# Reading an Interface: A Nanobody Against Phosphonoacetate Hydrolase

The target is phosphonoacetate hydrolase. Every structure and every outcome here is computed: what is given is a predicted shift in binding, and nobody has measured one.

Target sequence: MNAAPACPQCSMENTYPDGALYVCADCGHEWSKAVGIDTASDPESSVVRDANGNVLSDGDSVVLAKDLRVKGSSITLKMGTRVKNIRIVGGDHEIDCKTDAGSFMLKACFLKKA

Starting nanobody, numbered sequentially from its first residue: QVQLVESGGGLVQAGDSLTLSCAASGRISSNYNVGWFRQHPGKEREFVASIFWRYGTTYYADSVKGRFTISRDDVKNMVYLQMNSLKPEDTAVYYCAAVDPRYVDDDPDDDYYWGQGTQVTVSS

Predicted structure:
């Protein structure tokens, strides 16, 4: 049985525990073993809102509110592109979006709830 | 934790070819785009070409498509830019760059690893 989860950053399963953290051997991402600790924040301060102020939750569908350039490429994620089944994550880029073009970490202020 | 060193820049005449090399030391994440930007005098850096390291997918700016070819040697951690049919407009400092494209921002220039740059000058 795999004792460590897949990396939330790159989805690779080459992860290992290191003290209180998991580490992805592939991309180097580190995250807490304690799932519940990085969550239960003040509901008002931790609420993730889209560009219009609507609350976003895991599983929601959204559209991009503007064109967004993918770093180090010629790709632009176009305004109005639909993304289903989002995942709310911590940090500066609150929204994990899986698209046909790949997985991206976006800020909620770039999105509108569909 | 990636260090990037460019080489191969120089002075050439319009119509010539030139190959730039970038040696990467340290670990390159398979999730990085690695490639080239250039900066014309008095302007901001602009994207030229890159490779997504995991799959080798290539990207090119419209201004260089058909003339420039990016490639890599995954074993040696090298990235190459073959520049053909060079024009005076290609004169710039060329920077090797690596970035995690998964983080999308308003400012597309944040969070890159940059090389020192190599001058390419194309005279008529």
């Amino acid at each position: 049985m795999n004792a460590a989860p897949a990396c939330p950053q790159c989805s690779m399963e080459n992860t290992y525990p290191d003290g209180a953290l998991y580490v992805c051997a592939d991309c180097g991402h580190e995250w807490s073993k304690a799932v519940g600790i990085d969550t239960a924040s003040d509901p008002e301060s931790s609420v993730v809102r889209d560009a219009n102020g609507n609350v976003l939750s895991d599983g929601d569908s959204v559209v991009l509110a503007k064109d967004l350039r993918v770093k180090g490429s010629s790709i632009t994620l176009k305004m109005g592109t639909r993304v289903k089944n989002i995942r709310i994550v911590g940090g500066d880029h609150e929204i994990d979006c899986k698209t046909d073009a790949g997985s991206f970490m976006l800020k909620a202020c770039f999105l509108k709830k569909a | 934790q990636v260090q990037l060193v460019e080489s191969g820049g120089g002075l050439v005449q319009a119509g010539d070819s030139l190959t730039l090399s970038c040696a990467a030391s340290g670990r390159i994440s398979s999730n990085y785009n690695v490639g080239w930007f250039r900066q014309h005098p008095g302007k901001e850096r602009e994207f030229v070409a890159s490779i997504f390291w995991r799959y080798g997918t290539t990207y090119y700016a419209d201004s260089v498509k058909g003339r420039f070819t990016i490639s890599r040697d995954d074993v040696k951690n090298m990235v190459y830019l073959q520049m053909n049919s060079l024009k005076p407009e290609d004169t710039a400092v060329y920077y090797c760059a690596a970035v995690d494209p998964r983080y999308v921002d308003d400012d597309p220039d944040d969070d890159y690893y940059w090389g020192q740059g190599t001058q390419v000058t194309v005279s008529s």

## 1. Asp100 to Asn

Asp100 sits in the binder's CDR3, where it makes only slight contact with the target's Lys71. What happens when this acid becomes its uncharged amide, almost the same size?

Result: The substitution is predicted to be advantageous, by a plain margin, and the candidate becomes the running best. Asn100 itself still only grazes Lys71. The change shows up at a neighbor: the binder's Arg102 now forms a salt bridge with the target's Asp96 and packs against Met105. One possible reason is that removing a negative charge near Arg102 leaves it freer to pair with the target's acid.

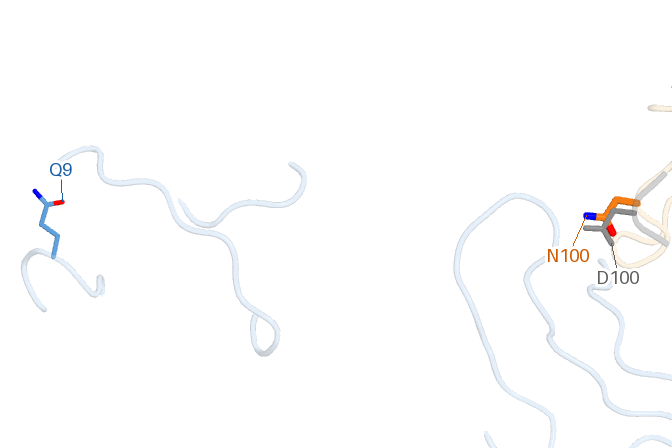
Asp100 (gray) to Asn (orange) in the binder, with the target's Gln9 in blue. In every panel, a dashed line is a polar contact in that particular model; a bond that most other predictions lack is treated as absent in the text.

## 2. Pro101 to Asp with Tyr103 to Ser

Two CDR3 substitutions arrive together. Pro101 lightly touches the target's Val70, Lys71 and Phe104, while Tyr103 packs against His93 and Met105. Can this stretch of loop accept an acid and a small hydroxyl side chain instead?

Result: The candidate is expected to be a far weaker binder, so the running best stays. The model offers no trustworthy placement for either new residue, and their contacts cannot be read. Serine has no aromatic ring to cover His93 and Met105, which probably hurts, but the pair cannot be split into separate effects.

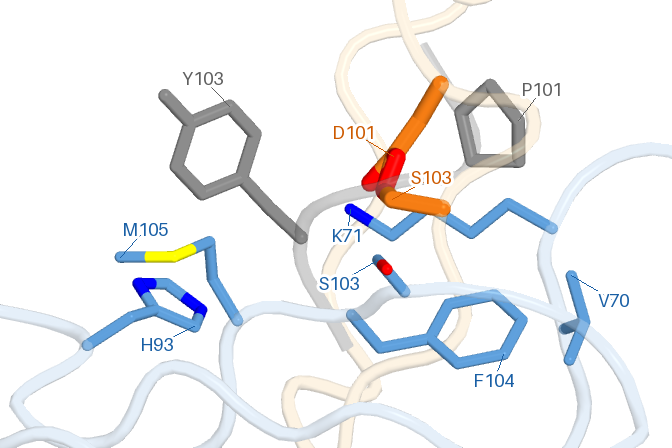
Pro101 to Asp and Tyr103 to Ser, drawn on the earlier design's pose, near the target's Lys71, His93 and Met105.

## 3. Asn33 to Asp with Asp105 to Glu

Asn33, in CDR1, uses its side chain to hydrogen-bond to the backbone of the target's Lys71 and Gly72, and it rests against Gly72. Asp105, in CDR3, pairs with Lys71 in a salt bridge and hydrogen-bonds to His93. The first substitution adds a charge, while the second keeps the charge and lengthens the side chain. Are these changes mild enough?

Result: Together they are predicted to be severely damaging, and the running best is unchanged. Neither new residue is placed with confidence. A longer acid may fit poorly where Asp105 sat, and a charge may not suit position 33, but this candidate cannot say which matters more.

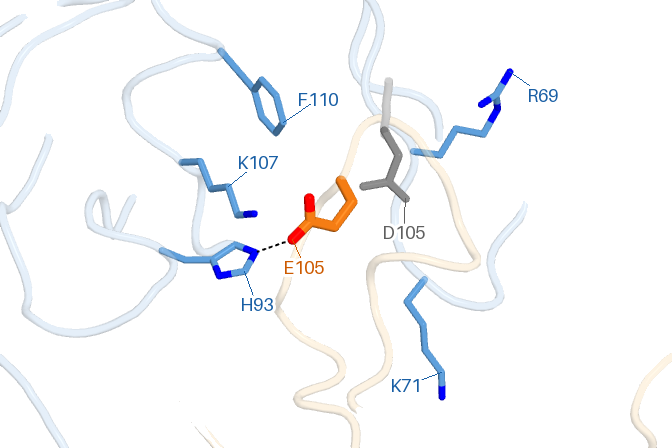
Asp105 to Glu, with the target's Arg69, Lys71, His93, Lys107 and Phe110.

## 4. Asp107 to Ser with Asp110 to Pro

Both residues lie late in CDR3. Asp107 only grazes the target's Lys71, and Asp110 hydrogen-bonds to Lys71 through its own backbone. What does the loop do when both acids go, one replaced by a proline?

Result: This candidate is expected to be a weaker binder, plainly though not drastically, and it is set aside. Pro110 packs against Lys71 but no longer makes the backbone hydrogen bond, and Ser107 has no steady contact. Nearby, Val104 gains Leu77 but loses its backbone hydrogen bond to His93, and Pro108 lets go of Arg69. Proline's backbone has no hydrogen to donate, which may be part of the cost. The two substitutions remain entangled.

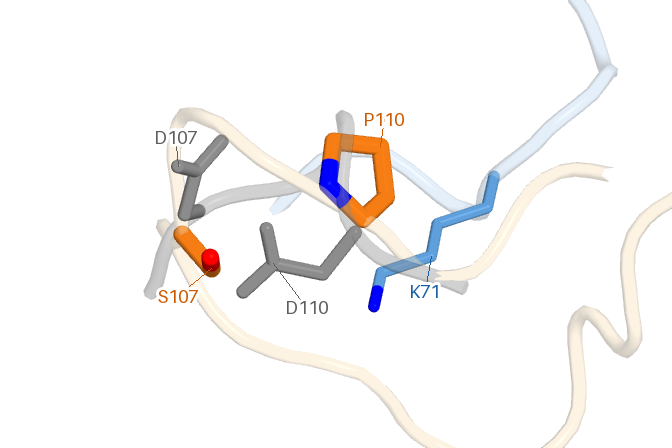
Asp107 to Ser and Asp110 to Pro, with the earlier binder laid onto the new pose, near the target's Lys71.

## 5. Asn33 to Ile

Now Asn33 changes alone. It still hydrogen-bonds to the backbone of the target's Lys71 and Gly72 and packs on Gly72. Could a greasy side chain of moderate size do the job through packing only?

Result: No; the substitution is predicted to be badly damaging, and the running best holds. Ile33 does keep its packing on Gly72, but the hydrogen bonds are gone, and the binder's Phe37 loses its own contact with that glycine. The likely reason is that isoleucine's side chain cannot hydrogen-bond at all.

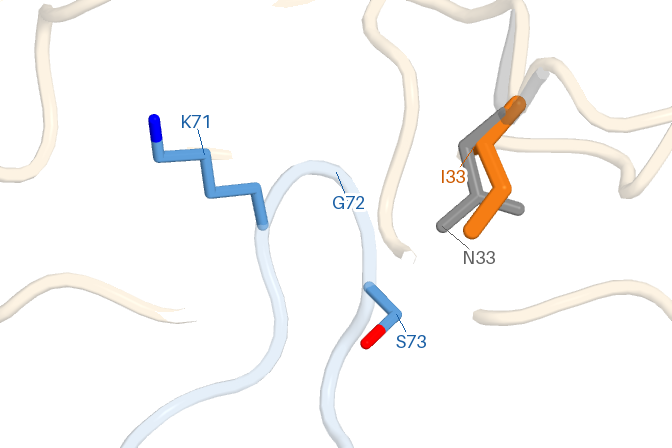
Asn33 to Ile, with the earlier binder laid onto the new pose, near the target's Lys71, Gly72 and Ser73.

## 6. Asp110 to Thr

Asp110 returns to the question, this time by itself. Its contact with the target is a hydrogen bond from its backbone to Lys71. What if the acid gives way to a small, neutral side chain that carries a hydroxyl?

Result: The candidate is expected to be a stronger binder, by a plain margin, and it becomes the running best. Thr110 keeps the backbone hydrogen bond to Lys71 and adds another from its side chain. That extra polar contact is a reasonable, though unproven, explanation for the gain.

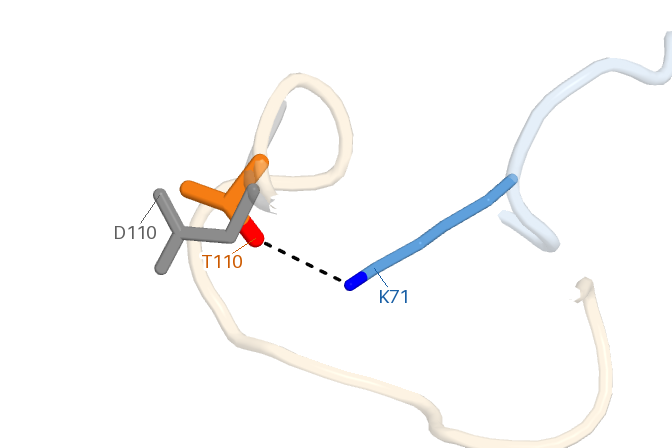
Asp110 to Thr, with the earlier binder laid onto the new pose, near the target's Lys71.

## 7. Arg102 to Pro with Asp105 to Leu

Arg102 now holds the target's Asp96 in a salt bridge, packs on Met105 and shares a backbone-to-backbone hydrogen bond with it. Asp105 forms salt bridges with Lys71 and Lys107 and a hydrogen bond to His93. Can two uncharged residues stand in for this charged pair?

Result: The double substitution is predicted to be heavily damaging, and the running best stays put. No reliable placement emerges for either residue. Neither proline nor leucine can form a salt bridge, so the loss of charge pairing is the natural suspect, with the share of each substitution unknown.

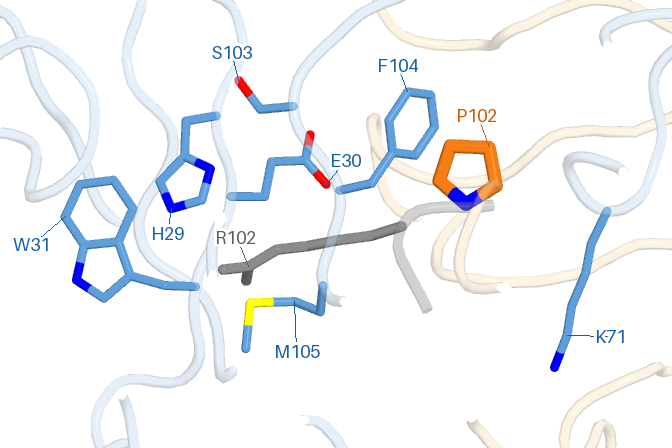
Arg102 to Pro, drawn on the earlier design's pose, near the target's Lys71, Ser103, Phe104 and Met105.

## 8. Ser29 to Asp with Tyr103 to Glu

Ser29, in CDR1, has no steady contact with the target. Tyr103 packs on the target's His93 and Met105. Does an acid serve at either place?

Result: The candidate is expected to be a much weaker binder and is not carried forward. Both new residues lack a confident position. Since Ser29 was not touching the target, the loss of Tyr103's aromatic ring is the more likely problem, but the pairing leaves that open.

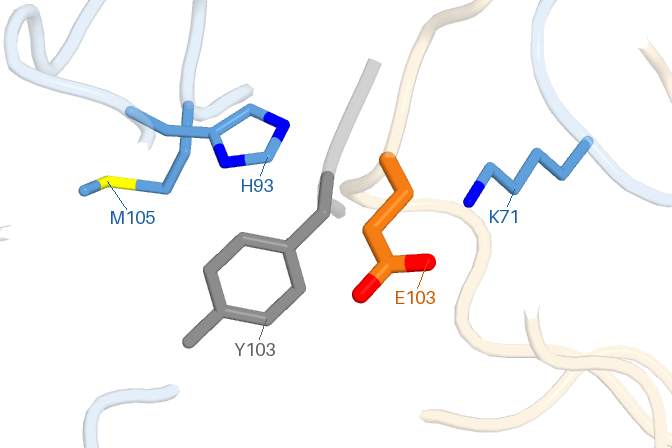
Tyr103 to Glu, drawn on the earlier design's pose, near the target's Lys71, His93 and Met105.

## 9. Phe52 to Asn

Phe52 belongs to CDR2 and has no steady contact with the target. Does it matter if this large aromatic becomes a small polar residue?

Result: The substitution is predicted to be tolerated, with binding about the same, and the running best is kept. Asn52 makes no steady contact either. Phe37 loses its packing on the target's Gly72, apparently at little cost. A residue that does not touch the target can plausibly change without much effect.

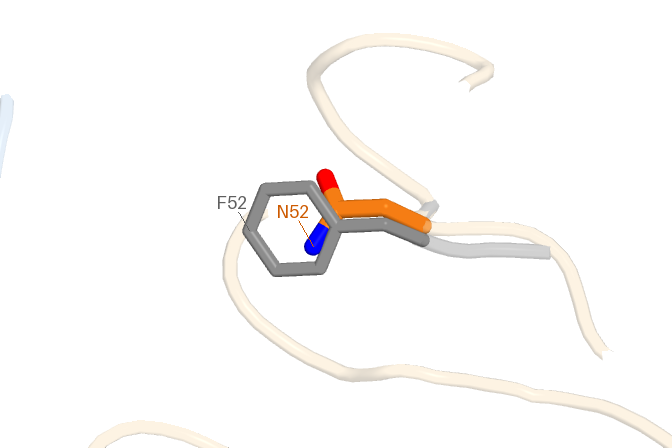
Phe52 to Asn, where no target residue is close enough to be drawn.

## 10. Ser50 to Thr

Ser50, in CDR2, hydrogen-bonds through its side chain to the backbone of the target's Gly72. Threonine keeps the hydroxyl and adds one methyl group. Is there room?

Result: The substitution is predicted to be strongly damaging, and the running best remains. Thr50 has no confident placement, so its contacts are unknown. Because the hydroxyl is retained, the added bulk is the likeliest culprit.

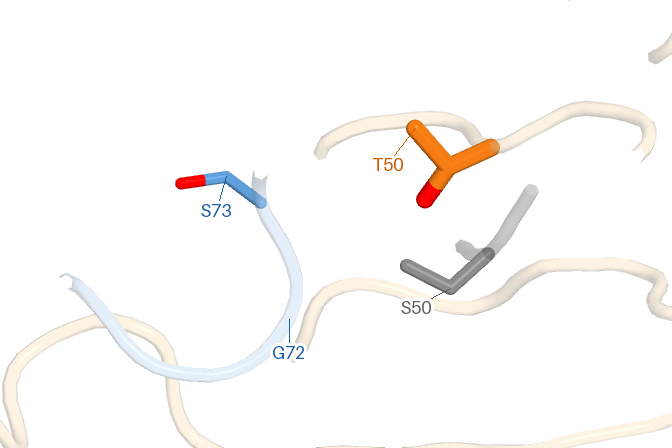
Ser50 to Thr, with the target's Gly72 and Ser73.

## 11. Asn33 to Tyr

Asn33 is tested again, with its side-chain hydrogen bonds to the backbone of the target's Lys71 and Gly72 still in place. Tyrosine is also able to hydrogen-bond, but it is much larger and aromatic. Can it take over?

Result: This candidate is expected to be a far weaker binder, and it is dropped. Tyr33 merely brushes Gly72. The disturbance spreads: Phe37 loses Gly72, Phe47 loses Ser74 and Tyr59 loses Ser73. Size is the probable obstacle, with the larger ring pushing neighboring contacts away.

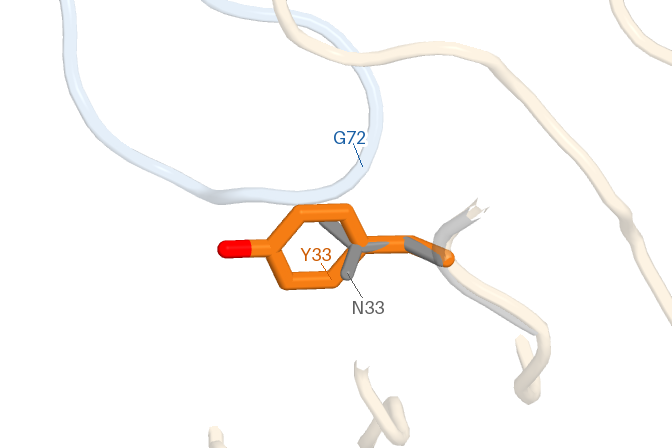
Asn33 to Tyr, with the earlier binder laid onto the new pose, near the target's Gly72.

## 12. Pro101 to Leu

Pro101 has only light contact with the target's Val70, Lys71 and Phe104. With two hydrophobic residues nearby, would a larger, more flexible hydrophobic side chain find more to hold?

Result: The substitution is predicted to be severely damaging, and the running best does not move. Leu101 is not placed with confidence, so the contacts give no direct explanation. Leucine's greater bulk in a tight part of the loop is one possible reason.

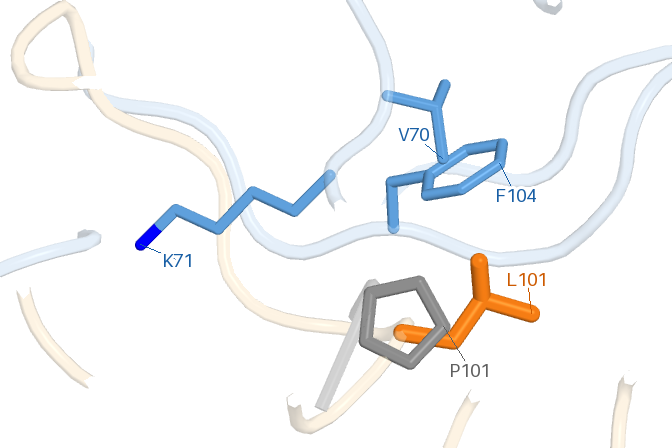
Pro101 to Leu, drawn on the earlier design's pose, near the target's Val70, Lys71 and Phe104.

## 13. Pro101 to Ala with Thr110 to Asp

Pro101 still makes its light contacts with the target's Val70, Lys71 and Phe104. Thr110 hydrogen-bonds to Lys71 through both backbone and side chain. One substitution trims position 101 to a methyl group; the other restores the original acid at 110. What does the combination do?

Result: The pair is predicted to be advantageous, by a plain margin, and becomes the running best. Ala101 touches the same three residues as lightly as before, and Asp110 now only grazes Lys71. Tyr103 gains packing and a backbone-to-backbone hydrogen bond with Lys71, and Val104 gains Val70. In exchange, Val104 loses its backbone hydrogen bond to His93 and Pro108 its packing on Arg69. Alanine, small and less rigid than proline, may let the loop settle closer, but the credit cannot be divided.

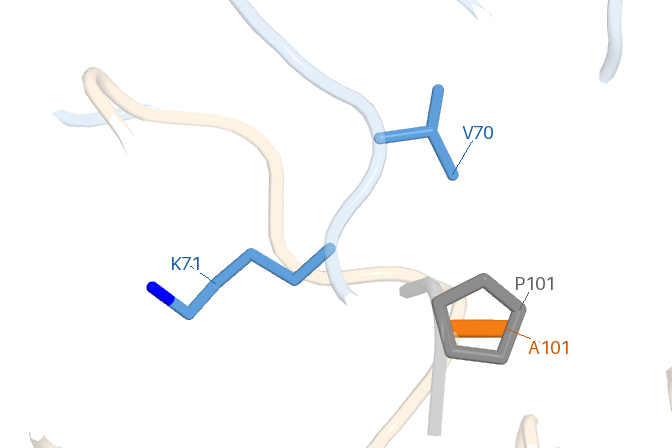
Pro101 to Ala, with the target's Val70 and Lys71.

## 14. Asp105 to Leu

Asp105 is now well connected. It has a salt bridge with the target's Lys71, a hydrogen bond to His93, a backbone-to-backbone hydrogen bond with Arg69, and packing on Lys71, Lys107 and Phe110. Leucine is similar in size but uncharged. Is size enough?

Result: The candidate is expected to be a far weaker binder, and the running best stands. Leu105 has no dependable placement. Here the substitution acts alone, and the likely reason is that leucine offers no negative charge to a target surface rich in lysine.

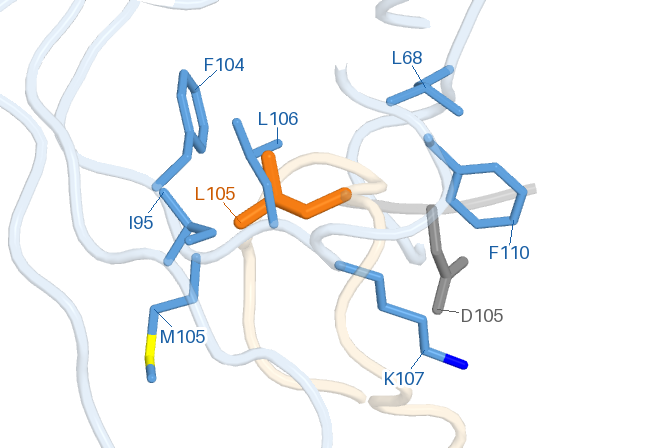
Asp105 to Leu, drawn on the earlier design's pose, near the target's Leu68, Met105, Lys107 and Phe110.

## 15. Arg102 to Gln with Val104 to Trp

Arg102 pairs with the target's Asp96, hydrogen-bonds to Ser103 and packs on Ser103 and Met105. Val104 sits among Leu68, Val70, Leu77, Phe104 and Leu106. Both residues also share backbone hydrogen bonds with Met105. Would a neutral polar residue and a very large aromatic keep this region together?

Result: Together the substitutions are predicted to be greatly damaging, and neither is carried forward. No confident positions are available. Glutamine cannot form the salt bridge, and tryptophan may be too big for valine's greasy niche; either or both could be responsible.

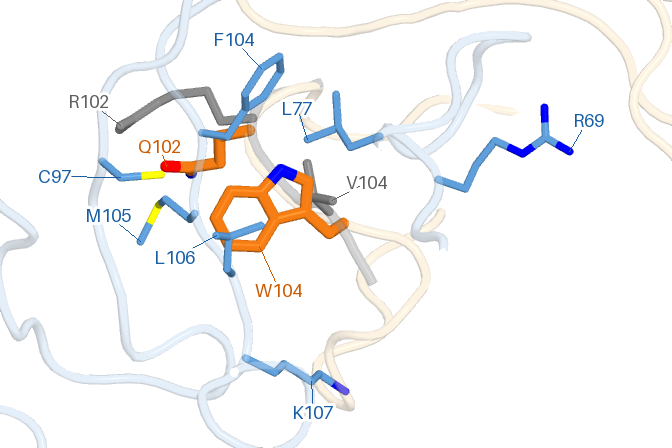
Arg102 to Gln and Val104 to Trp, drawn on the earlier design's pose, near the target's Leu77, Phe104, Met105 and Leu106.

## 16. Asp106 to Asn with Asp107 to Pro

Asp106 packs on the target's Phe110. Asp107, in the running best, packs on Arg69 and forms a salt bridge with Lys71. Can the loop give up both charges here?

Result: The candidate is expected to be a much weaker binder, leaving the running best as it was. Asn106 shifts to Leu68, and Pro107 has no steady contact with the target. Losing the charge that paired with Lys71 is a likely contributor, though the two substitutions are not separated.

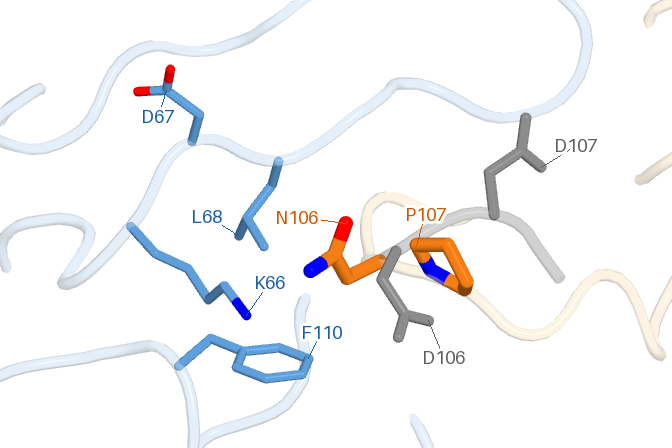
Asp106 to Asn and Asp107 to Pro, with the earlier binder laid onto the new pose, near the target's Lys66, Leu68 and Phe110.

## 17. Ser50 to Glu

Ser50 still hydrogen-bonds through its side chain to the backbone of the target's Gly72. Lys71 is next door in the target's sequence. Might a longer, acidic side chain profit from that?

Result: The substitution is predicted to be very damaging, and the running best is retained. Glu50 is not confidently placed, so no new contact can be claimed. Glutamate is much larger than serine, and that extra size probably counts against it.

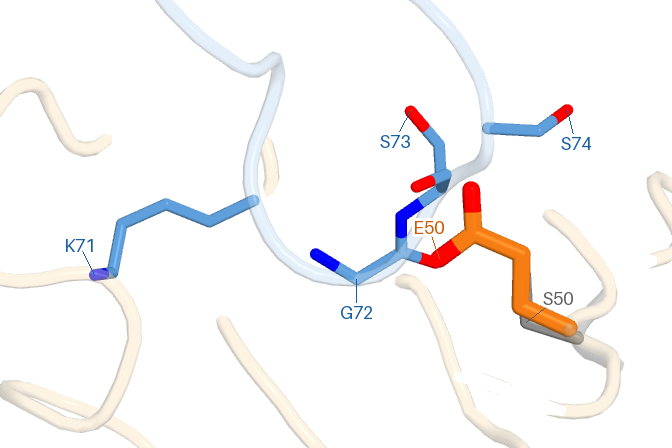
Ser50 to Glu, drawn on the earlier design's pose, near the target's Lys71, Gly72, Ser73 and Ser74.

## 18. Ser50 to Phe

The same serine, with the same hydrogen bond to the backbone of the target's Gly72, now meets an aromatic replacement. Could broad packing repay the lost hydroxyl?

Result: The candidate is expected to be a far weaker binder and goes no further. Phe50 does pack on Gly72, but the hydrogen bond is gone and the binder's Phe47 loses Ser74. Bulk again looks like the likely fault, here joined by the loss of polarity.

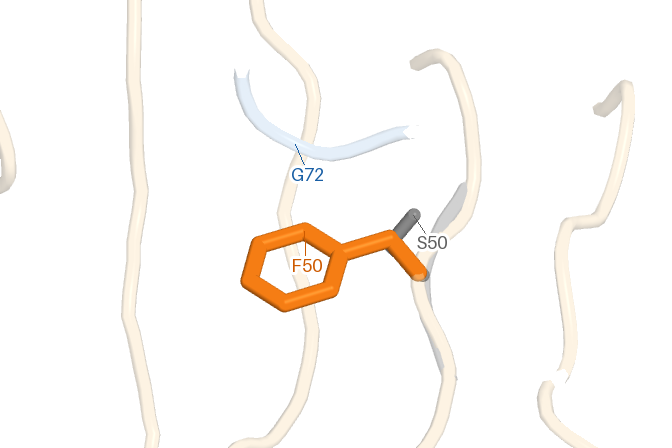
Ser50 to Phe, with the earlier binder laid onto the new pose, near the target's Gly72.

## 19. Asn100 to Trp

Asn100 only grazes the target's Lys71. A large aromatic could reach further. Would that help?

Result: The substitution is predicted to be damaging, to a plain degree, and the running best is kept. Trp100 actually gains packing on the target's Gln9, His29 and Met105, and the binder's Asn31 picks up Cys27. Yet Asp105 loses its packing on Phe110. The contacts do not fully explain the result; perhaps accommodating so large a side chain costs more than it returns.

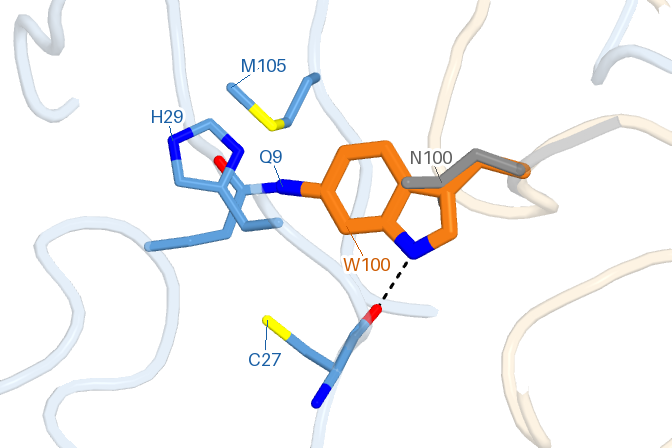
Asn100 to Trp, with the earlier binder laid onto the new pose, near the target's Gln9, Cys27, His29 and Met105.

## What this target wants from a binder

The overall best is the candidate from trial 13, predicted to be a far stronger binder than the starting design. It differs from the start only by Asn100 and Ala101, since position 110 is aspartate again.

Final sequence: QVQLVESGGGLVQAGDSLTLSCAASGRISSNYNVGWFRQHPGKEREFVASIFWRYGTTYYADSVKGRFTISRDDVKNMVYLQMNSLKPEDTAVYYCAAVNARYVDDDPDDDYYWGQGTQVTVSS

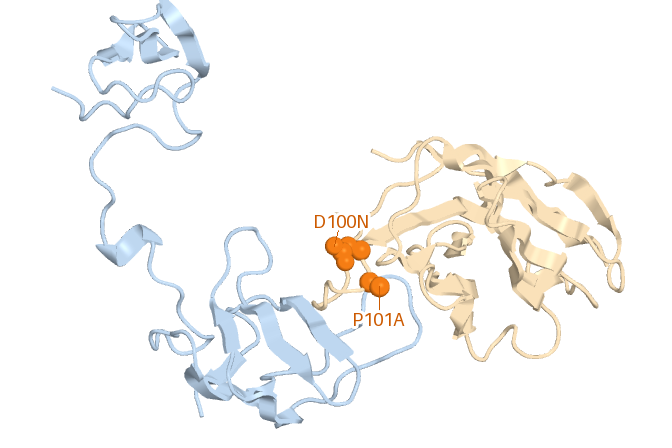
The whole final complex, with the target in pale blue, the binder in pale orange and the side chains that differ from the start as orange spheres.

The predictions favor a binder that brings negative charge to the target's Lys71. Asp105 is the best-supported case: leucine alone is strongly disfavored there, and the longer glutamate fails in a pair. Asp107 and Asp111 also form salt bridges with Lys71, but Asp107 is only tested in pairs and Asp111 not at all.

Near Gly72, small polar side chains are favored. Position 50 wants serine; threonine, glutamate and phenylalanine all fare far worse. Position 33 wants asparagine: isoleucine and tyrosine fail alone, and aspartate fails in a pair.

On the other side of the site, the models suggest keeping Arg102 for Asp96, Tyr103 for His93 and Met105, and a modest hydrophobic residue, Val104, for the greasy patch around Leu68 and Phe104. These three are tested only in combinations, so the advice is tentative.

At position 100, a small neutral asparagine is preferred to aspartate or tryptophan. At 101, leucine is to be avoided, while alanine looks promising but arrives with a second substitution. Position 110 is more forgiving: threonine helps in one background, and aspartate returns in the best design. Proline there is doubtful.

The broad lesson is to match charge and size before chasing contact. Ile33, Phe50 and Trp100 all touch the target, yet all are predicted to weaken binding.